# Side-chain preferences of a nanobody against gamma-soluble NSF attachment protein

The target is gamma-soluble NSF attachment protein, a member of a family involved in membrane trafficking. The sequence used, which may be only part of the protein, is: MAAQKINEGLEHLAKAEKYLKTGFLKWKPDYDSAASEYGKAAVAFKNAKQFEQAKDACLREAVAHENNRALFHAAKAYEQAGMMLKVSNTVSKWLWRYSELANS

The binder is a nanobody with the starting sequence: QVQLVESGGALVQPGGSLRLSCAASGFTIRGSLLRWYRQAPGKEREWVAGMLGGRHFISYEDSVKGRFTISRDDARNTVYLQMNSLKPEDTAVYYCNVLDDGNYWGQGTQVTVSS

Modelled complex:
Amino acid sequence: MAAQKINEGLEHLAKAEKYLKTGFLKWKPDYDSAASEYGKAAVAFKNAKQFEQAKDACLREAVAHENNRALFHAAKAYEQAGMMLKVSNTVSKWLWRYSELANS
Amino acid sequence: QVQLVESGGALVQPGGSLRLSCAASGFTIRGSLLRWYRQAPGKEREWVAGMLGGRHFISYEDSVKGRFTISRDDARNTVYLQMNSLKPEDTAVYYCNVLDDGNYWGQGTQVTVSS
């Protein structure tokens, strides 16, 4: 049921945000775990046909991978975000911009 | 001590409107996953709406989309559910839920839609 998948996506997003929090005993965000949860959120939203939310989750996943210096995985996540948009010119601009970041 | 208190449930006629409130104490709702669930008699509790962050991720169950609106007031630390065009099948106990460091639930508020 689409509603269940949407709610699951929101839970994964919340968990990812939690992994990024720093505080009393955690001085660095856990980018690897956050990226994993953002990826799960993207899949849940995609399966529920919530493609704008899936795209946003993929972009957050990509940024987490960048912060983790996992640039190959960041580039893949940016590519997935572009696929969610299904708009040729906008997608081309986003992918070009993000692949530039992945190659630096 | 964390507490969620729902209010605003009532008996209304079909086509009517209600606004549910959920006042949070013991923590701030900013940054939390804010949700509404409902449970009709003899049925499992079901997710209705969710909100994470500002307007980045707001989603609804299909049967309420366009009729219900989740929102929040950070200054009052309160979550809302605006319910319009109410139908008999919306009859249920509505529960506020907040997911942060813990998974917190309110006591529920009864909404009855009946002629």

The site is largely helical. Target residues Leu10, Leu13 and Ala14 form a nonpolar patch, bordered by Asn7, Gln53, the acidic Glu11, Glu17 and Asp56, and the basic Lys18, Lys21 and Arg60. Nanobody numbering is sequential. All structures and effects on binding here are judgments drawn from computational prediction, and none is measured.

## CDR2 and the nonpolar patch

The first variant changes the binder's leucine 52 to valine, at a CDR2 position resting on target Leu13 and Ala14. The predicted effect is stronger binding, and the substitution is kept. Valine retains both contacts, while binder Leu99 reaches target Glu11 and binder Tyr37 loses its hydrogen bond to Asn7. The shorter side chain may let the surfaces settle differently.

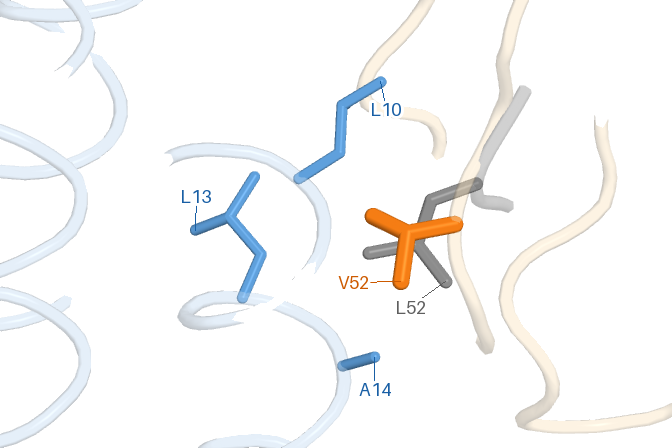
Leucine 52 to valine beside target Leu10, Leu13 and Ala14, with the old side chain gray, the new one orange and target residues blue. In every panel, a dashed line is a polar contact in that particular model; the discussion ignores those that don't recur across predictions.

The next variant changes arginine 30 to serine, glycine 54 to serine and histidine 56 to phenylalanine. Of these binder residues, only the histidine grazes the target, at Arg60. The variant is expected to bind less strongly and is dropped. Phenylalanine lies against Arg60 and other contacts are added, so the contacts leave the decline unexplained.

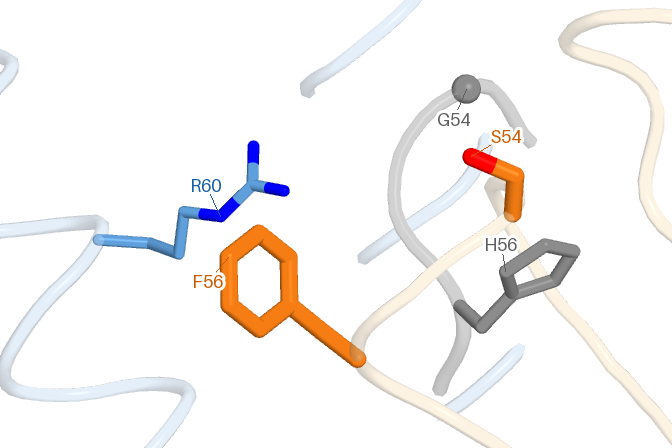
Histidine 56 to phenylalanine and glycine 54 to serine, with target Arg60.

Arginine 35 to leucine, valine 52 to isoleucine and phenylalanine 57 to isoleucine come together. The arginine bonds to target Asn7 and Glu11, the valine covers Leu13 and Ala14, and the phenylalanine meets Leu13, Asp56, Ala57 and Arg60. The set is predicted to fall far below the best design so far, with no reliable placement on the target. Losing arginine's polar bonds is one plausible cause.

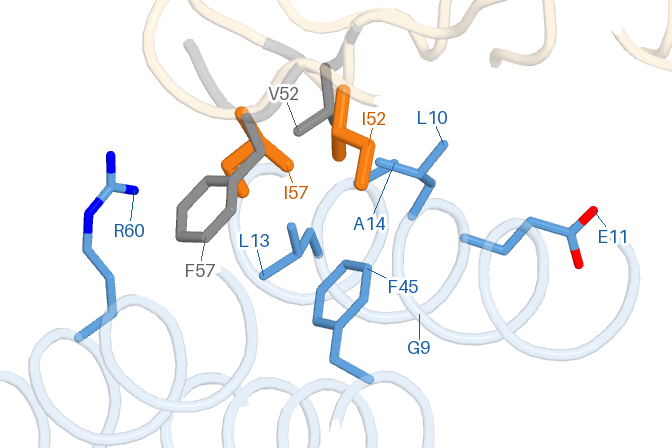
Phenylalanine 57 to isoleucine and valine 52 to isoleucine, overlaid on the earlier pose near target Leu13, Ala14 and Arg60.

Glycine 54 to serine, at a position without steady target contact, is now tried alone. It is computed to be unfavorable for binding. The serine only brushes target Glu17 and Arg60, perhaps too little in this loop to repay the loss of glycine's flexibility.

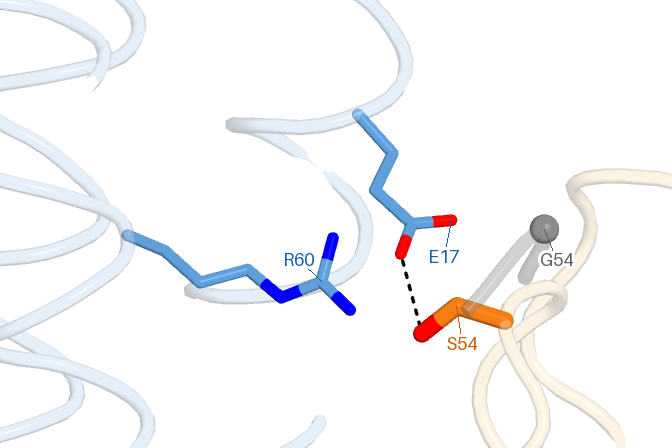
Glycine 54 to serine, with target Glu17 and Arg60.

Another variant combines valine 52 to proline, isoleucine 58 to leucine and aspartate 100 to asparagine. The valine sits on the nonpolar patch, the isoleucine's backbone bonds to target Gln53, and the aspartate skims Lys18. The modelled effect is much weaker binding, and no dependable complex emerges. Proline may distort CDR2, although its effect is not isolated.

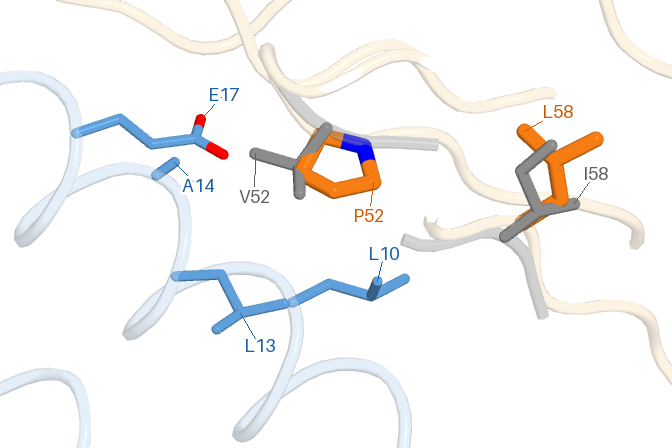
Valine 52 to proline and isoleucine 58 to leucine, near target Leu10, Leu13, Ala14 and Glu17.

## Charged and central contacts

Aspartate 100 to asparagine, made alone, neutralizes that CDR3 residue near target Lys18. The variant is predicted to bind less strongly. Asparagine makes no steady contact, suggesting that even a loose attraction between opposite charges contributes.

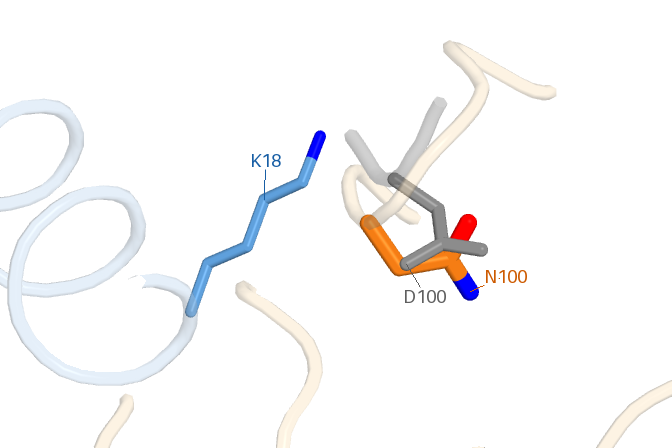
Aspartate 100 to asparagine, with target Lys18.

Arginine 35 to glutamine replaces the binder residue that hydrogen-bonds to target Asn7 and forms a salt bridge with Glu11. In the prediction it greatly underperforms the best design so far and cannot be placed with confidence. Glutamine is polar but shorter and neutral, so arginine's reach and charge probably matter.

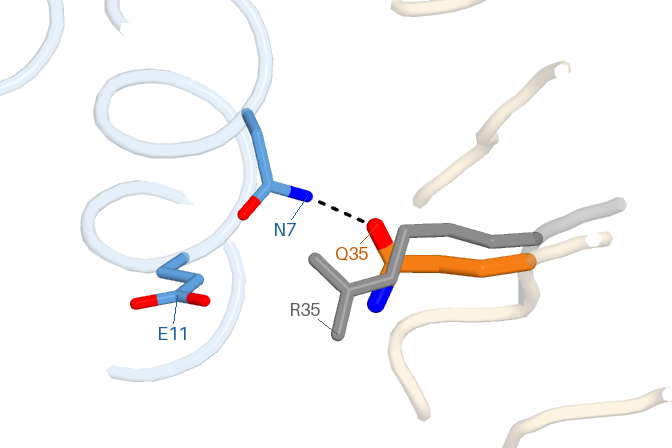
Arginine 35 to glutamine, with target Asn7 and Glu11.

Leucine 33 to isoleucine, phenylalanine 57 to lysine and leucine 99 to aspartate follow. Both leucines contact target Glu11, the first also meets Leu10, and the phenylalanine spans Leu13 and Arg60. The combination is computed to be highly unfavorable and yields no trustworthy arrangement. Repulsion could contribute, since lysine would approach Arg60 and aspartate would approach Glu11.

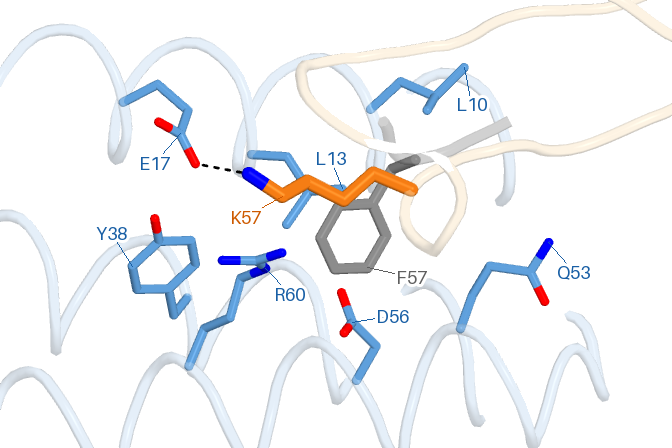
Phenylalanine 57 to lysine, among target residues including Leu13, Asp56 and Arg60.

The next set is leucine 33 to tyrosine, arginine 35 to histidine and valine 52 to tyrosine. These binder residues line the target helix from Asn7 to Ala14. The expected effect is far weaker binding, with the binder's position left uncertain. The tyrosines may crowd the helix, and histidine is unlikely to preserve the salt bridge.

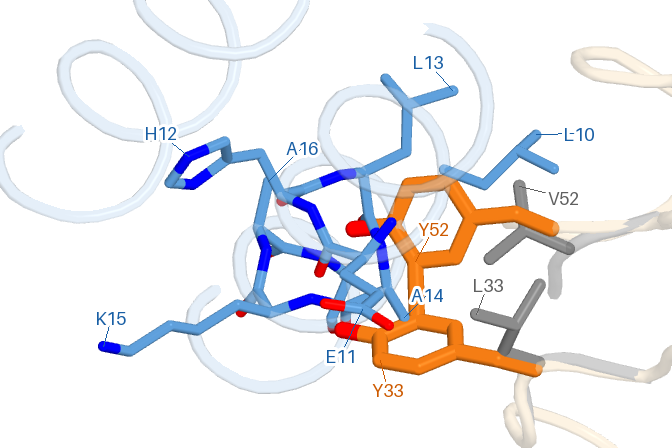
Leucine 33 to tyrosine and valine 52 to tyrosine, overlaid on the earlier pose along target Leu10 through Glu17.

## The rim of the site

Phenylalanine 57 to tyrosine adds a hydroxyl to the ring lying against target Leu13, Asp56, Ala57 and Arg60. This variant is predicted to bind less strongly. Tyrosine hydrogen-bonds to Arg60 and the Asp56 backbone but loses Ala57. The new bonds may not repay the cost of stripping water from the hydroxyl.

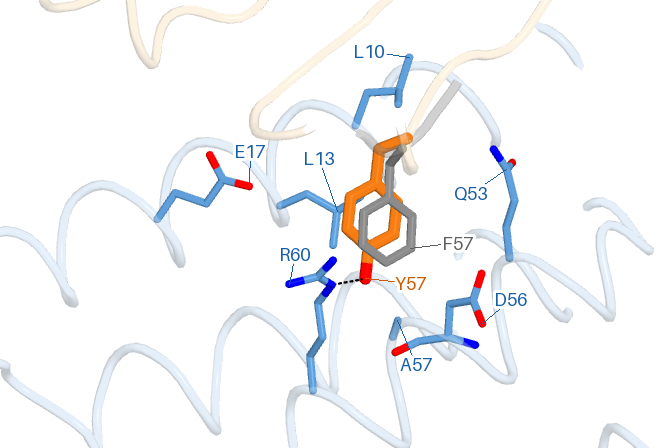
Phenylalanine 57 to tyrosine, with target residues including Leu13, Asp56, Ala57 and Arg60.

Histidine 56 to tyrosine enlarges a binder residue in marginal contact with target Arg60. It is computed to underperform the best design so far. Tyrosine rests against Arg60, as phenylalanine does here, so fuller contact with that residue is apparently insufficient.

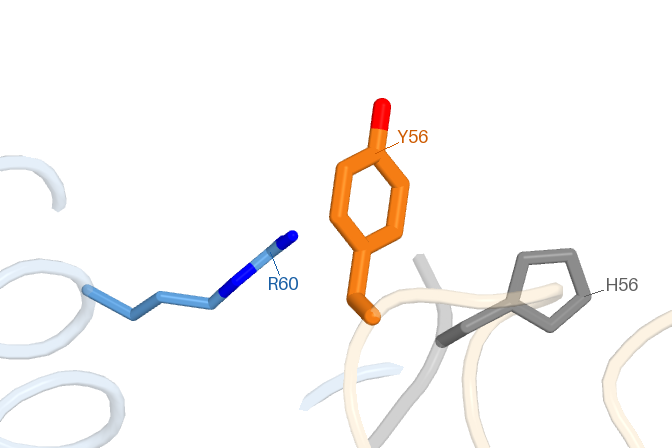
Histidine 56 to tyrosine, with target Arg60.

Aspartate 101 to asparagine alters the CDR3 residue that forms a salt bridge with target Lys18. The substitution is predicted to be unfavorable. A hydrogen bond replaces the bridge, and the backbone of binder Asp100 adds another, but these neutral bonds seem not to make up for the charge.

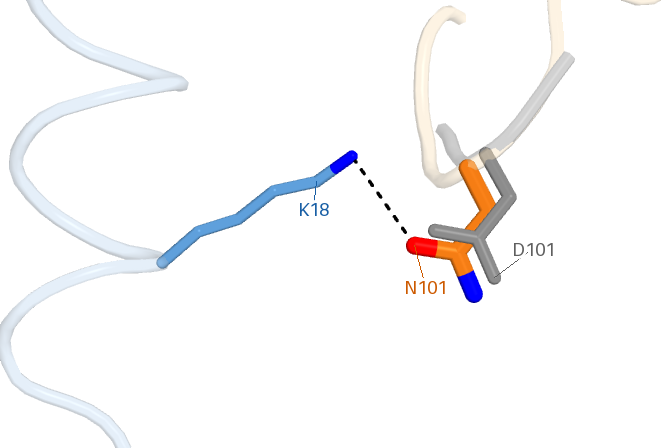
Aspartate 101 to asparagine, with target Lys18.

The best design so far still differs from the start only by Val52. It now receives glycine 53 to alanine, glycine 54 to serine and histidine 56 to isoleucine. Neither glycine holds a steady contact, and the histidine just reaches target Arg60. The modelled effect is stronger binding, and all three are carried forward.

Target Glu17 now accepts hydrogen bonds from the backbones of binder Ala53 and Ser54 and from the serine hydroxyl. Isoleucine lies against Arg60, and binder Tyr37 regains Asn7, although the Ile58 bond to Gln53 is lost. Since Ser54 alone is unfavorable, its new neighbors may shape the loop so that it can engage Glu17.

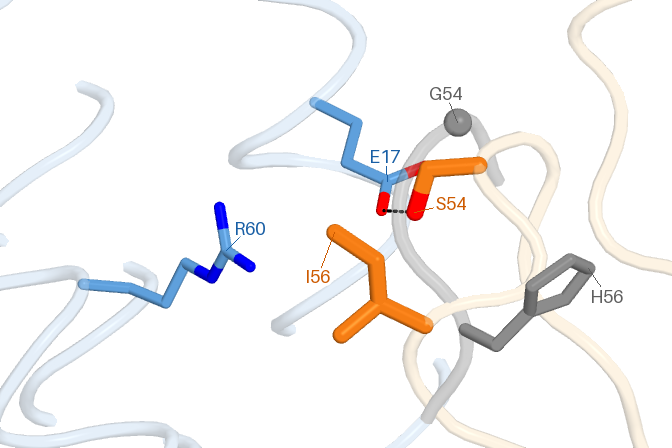
Histidine 56 to isoleucine and glycine 54 to serine, with target Glu17 and Arg60.

## CDR1 and the neighboring loops

Arginine 30 to serine, glycine 31 to glutamate and leucine 34 to glycine all fall in CDR1. Of the three, only Gly31 touches the target, lightly, at Lys21. The variant is expected to bind more strongly and becomes the best design so far. Glutamate forms a salt bridge with Lys21, and the binder's Ile58 backbone again bonds to Gln53. The bridge is a plausible explanation, but the other substitutions could act through charge or loop shape.

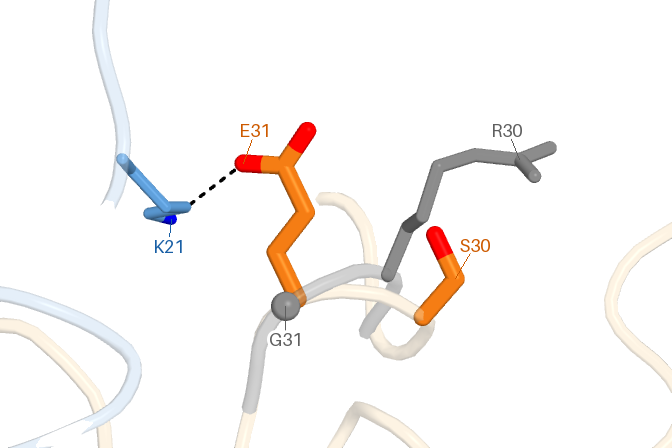
Glycine 31 to glutamate and arginine 30 to serine, with target Lys21.

Alanine 53 to serine, isoleucine 56 to phenylalanine and asparagine 103 to aspartate are tried on that design. The alanine's backbone bonds to target Glu17, the isoleucine meets Arg60, and the asparagine has no steady partner. The set is predicted to underperform by a wide margin. Phenylalanine keeps the Arg60 contact, but position 53 loses its hydrogen bond, and packing against target Ala14 and Glu11 diminishes. A shifted CDR2 may be responsible.

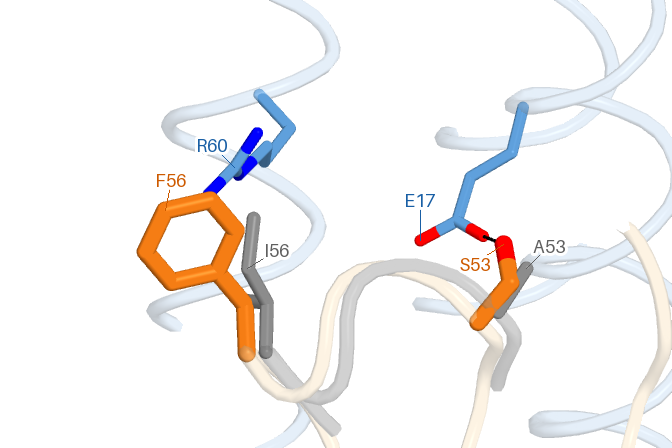
Isoleucine 56 to phenylalanine and alanine 53 to serine, with target Glu17 and Arg60.

Aspartate 100 to threonine replaces the acid lying just within reach of target Lys18. It is computed to be unfavorable for binding. Threonine has no steady contact, and the binder's backbone bond to Gln53 disappears. As with asparagine, the missing negative charge is a likely reason.

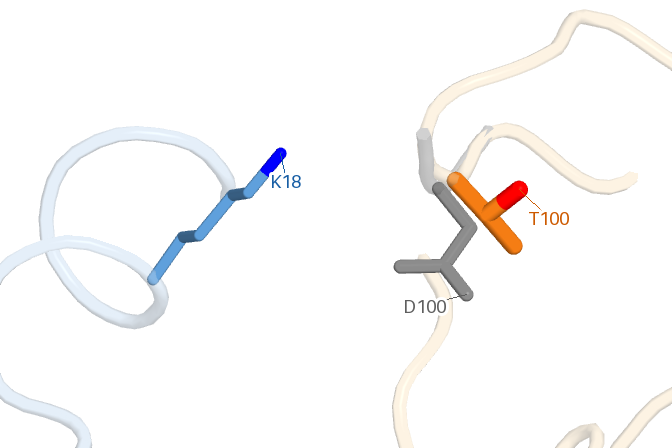
Aspartate 100 to threonine, with target Lys18.

## The interface as a whole

The best design overall carries Ser30, Glu31, Gly34, Val52, Ala53, Ser54 and Ile56. It is predicted to bind far better than the starting nanobody, through a confidently modelled interface. Its sequence is: QVQLVESGGALVQPGGSLRLSCAASGFTISESLGRWYRQAPGKEREWVAGMVASRIFISYEDSVKGRFTISRDDARNTVYLQMNSLKPEDTAVYYCNVLDDGNYWGQGTQVTVSS

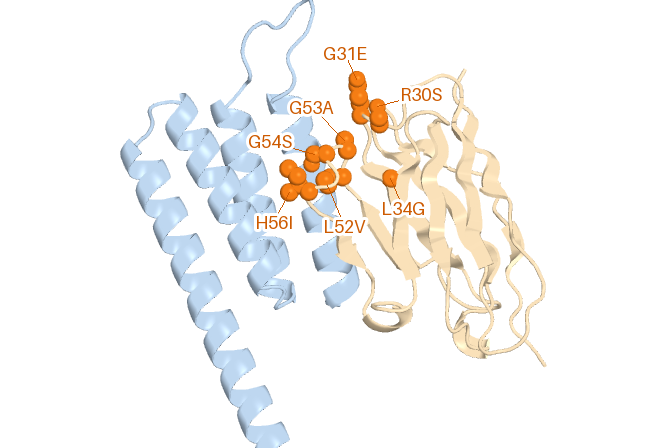
The final complex, with the target pale blue, the binder pale orange and side chains that differ from the start as orange spheres.

The predictions favor a nonpolar center ringed by matched polar groups. Binder Leu33, Trp47 and Phe57 cover target Leu10, Leu13 and Ala14, while Arg35 supplies a long, positive side chain for Asn7 and Glu11. In CDR2, they favor a compact Val52 and the combination of Ala53, Ser54 and Ile56, which engages target Glu17 and Arg60. At the rim, they favor acids at binder positions 100 and 101 near Lys18, and probably at 31 opposite Lys21.

The predictions argue against replacing Arg35, neutralizing either CDR3 aspartate, adding a hydroxyl to Phe57, or placing phenylalanine or tyrosine at position 56. Proline or bulkier residues at 52 and charged residues at 57 or 99 are also suspect, although they are tested only alongside other substitutions.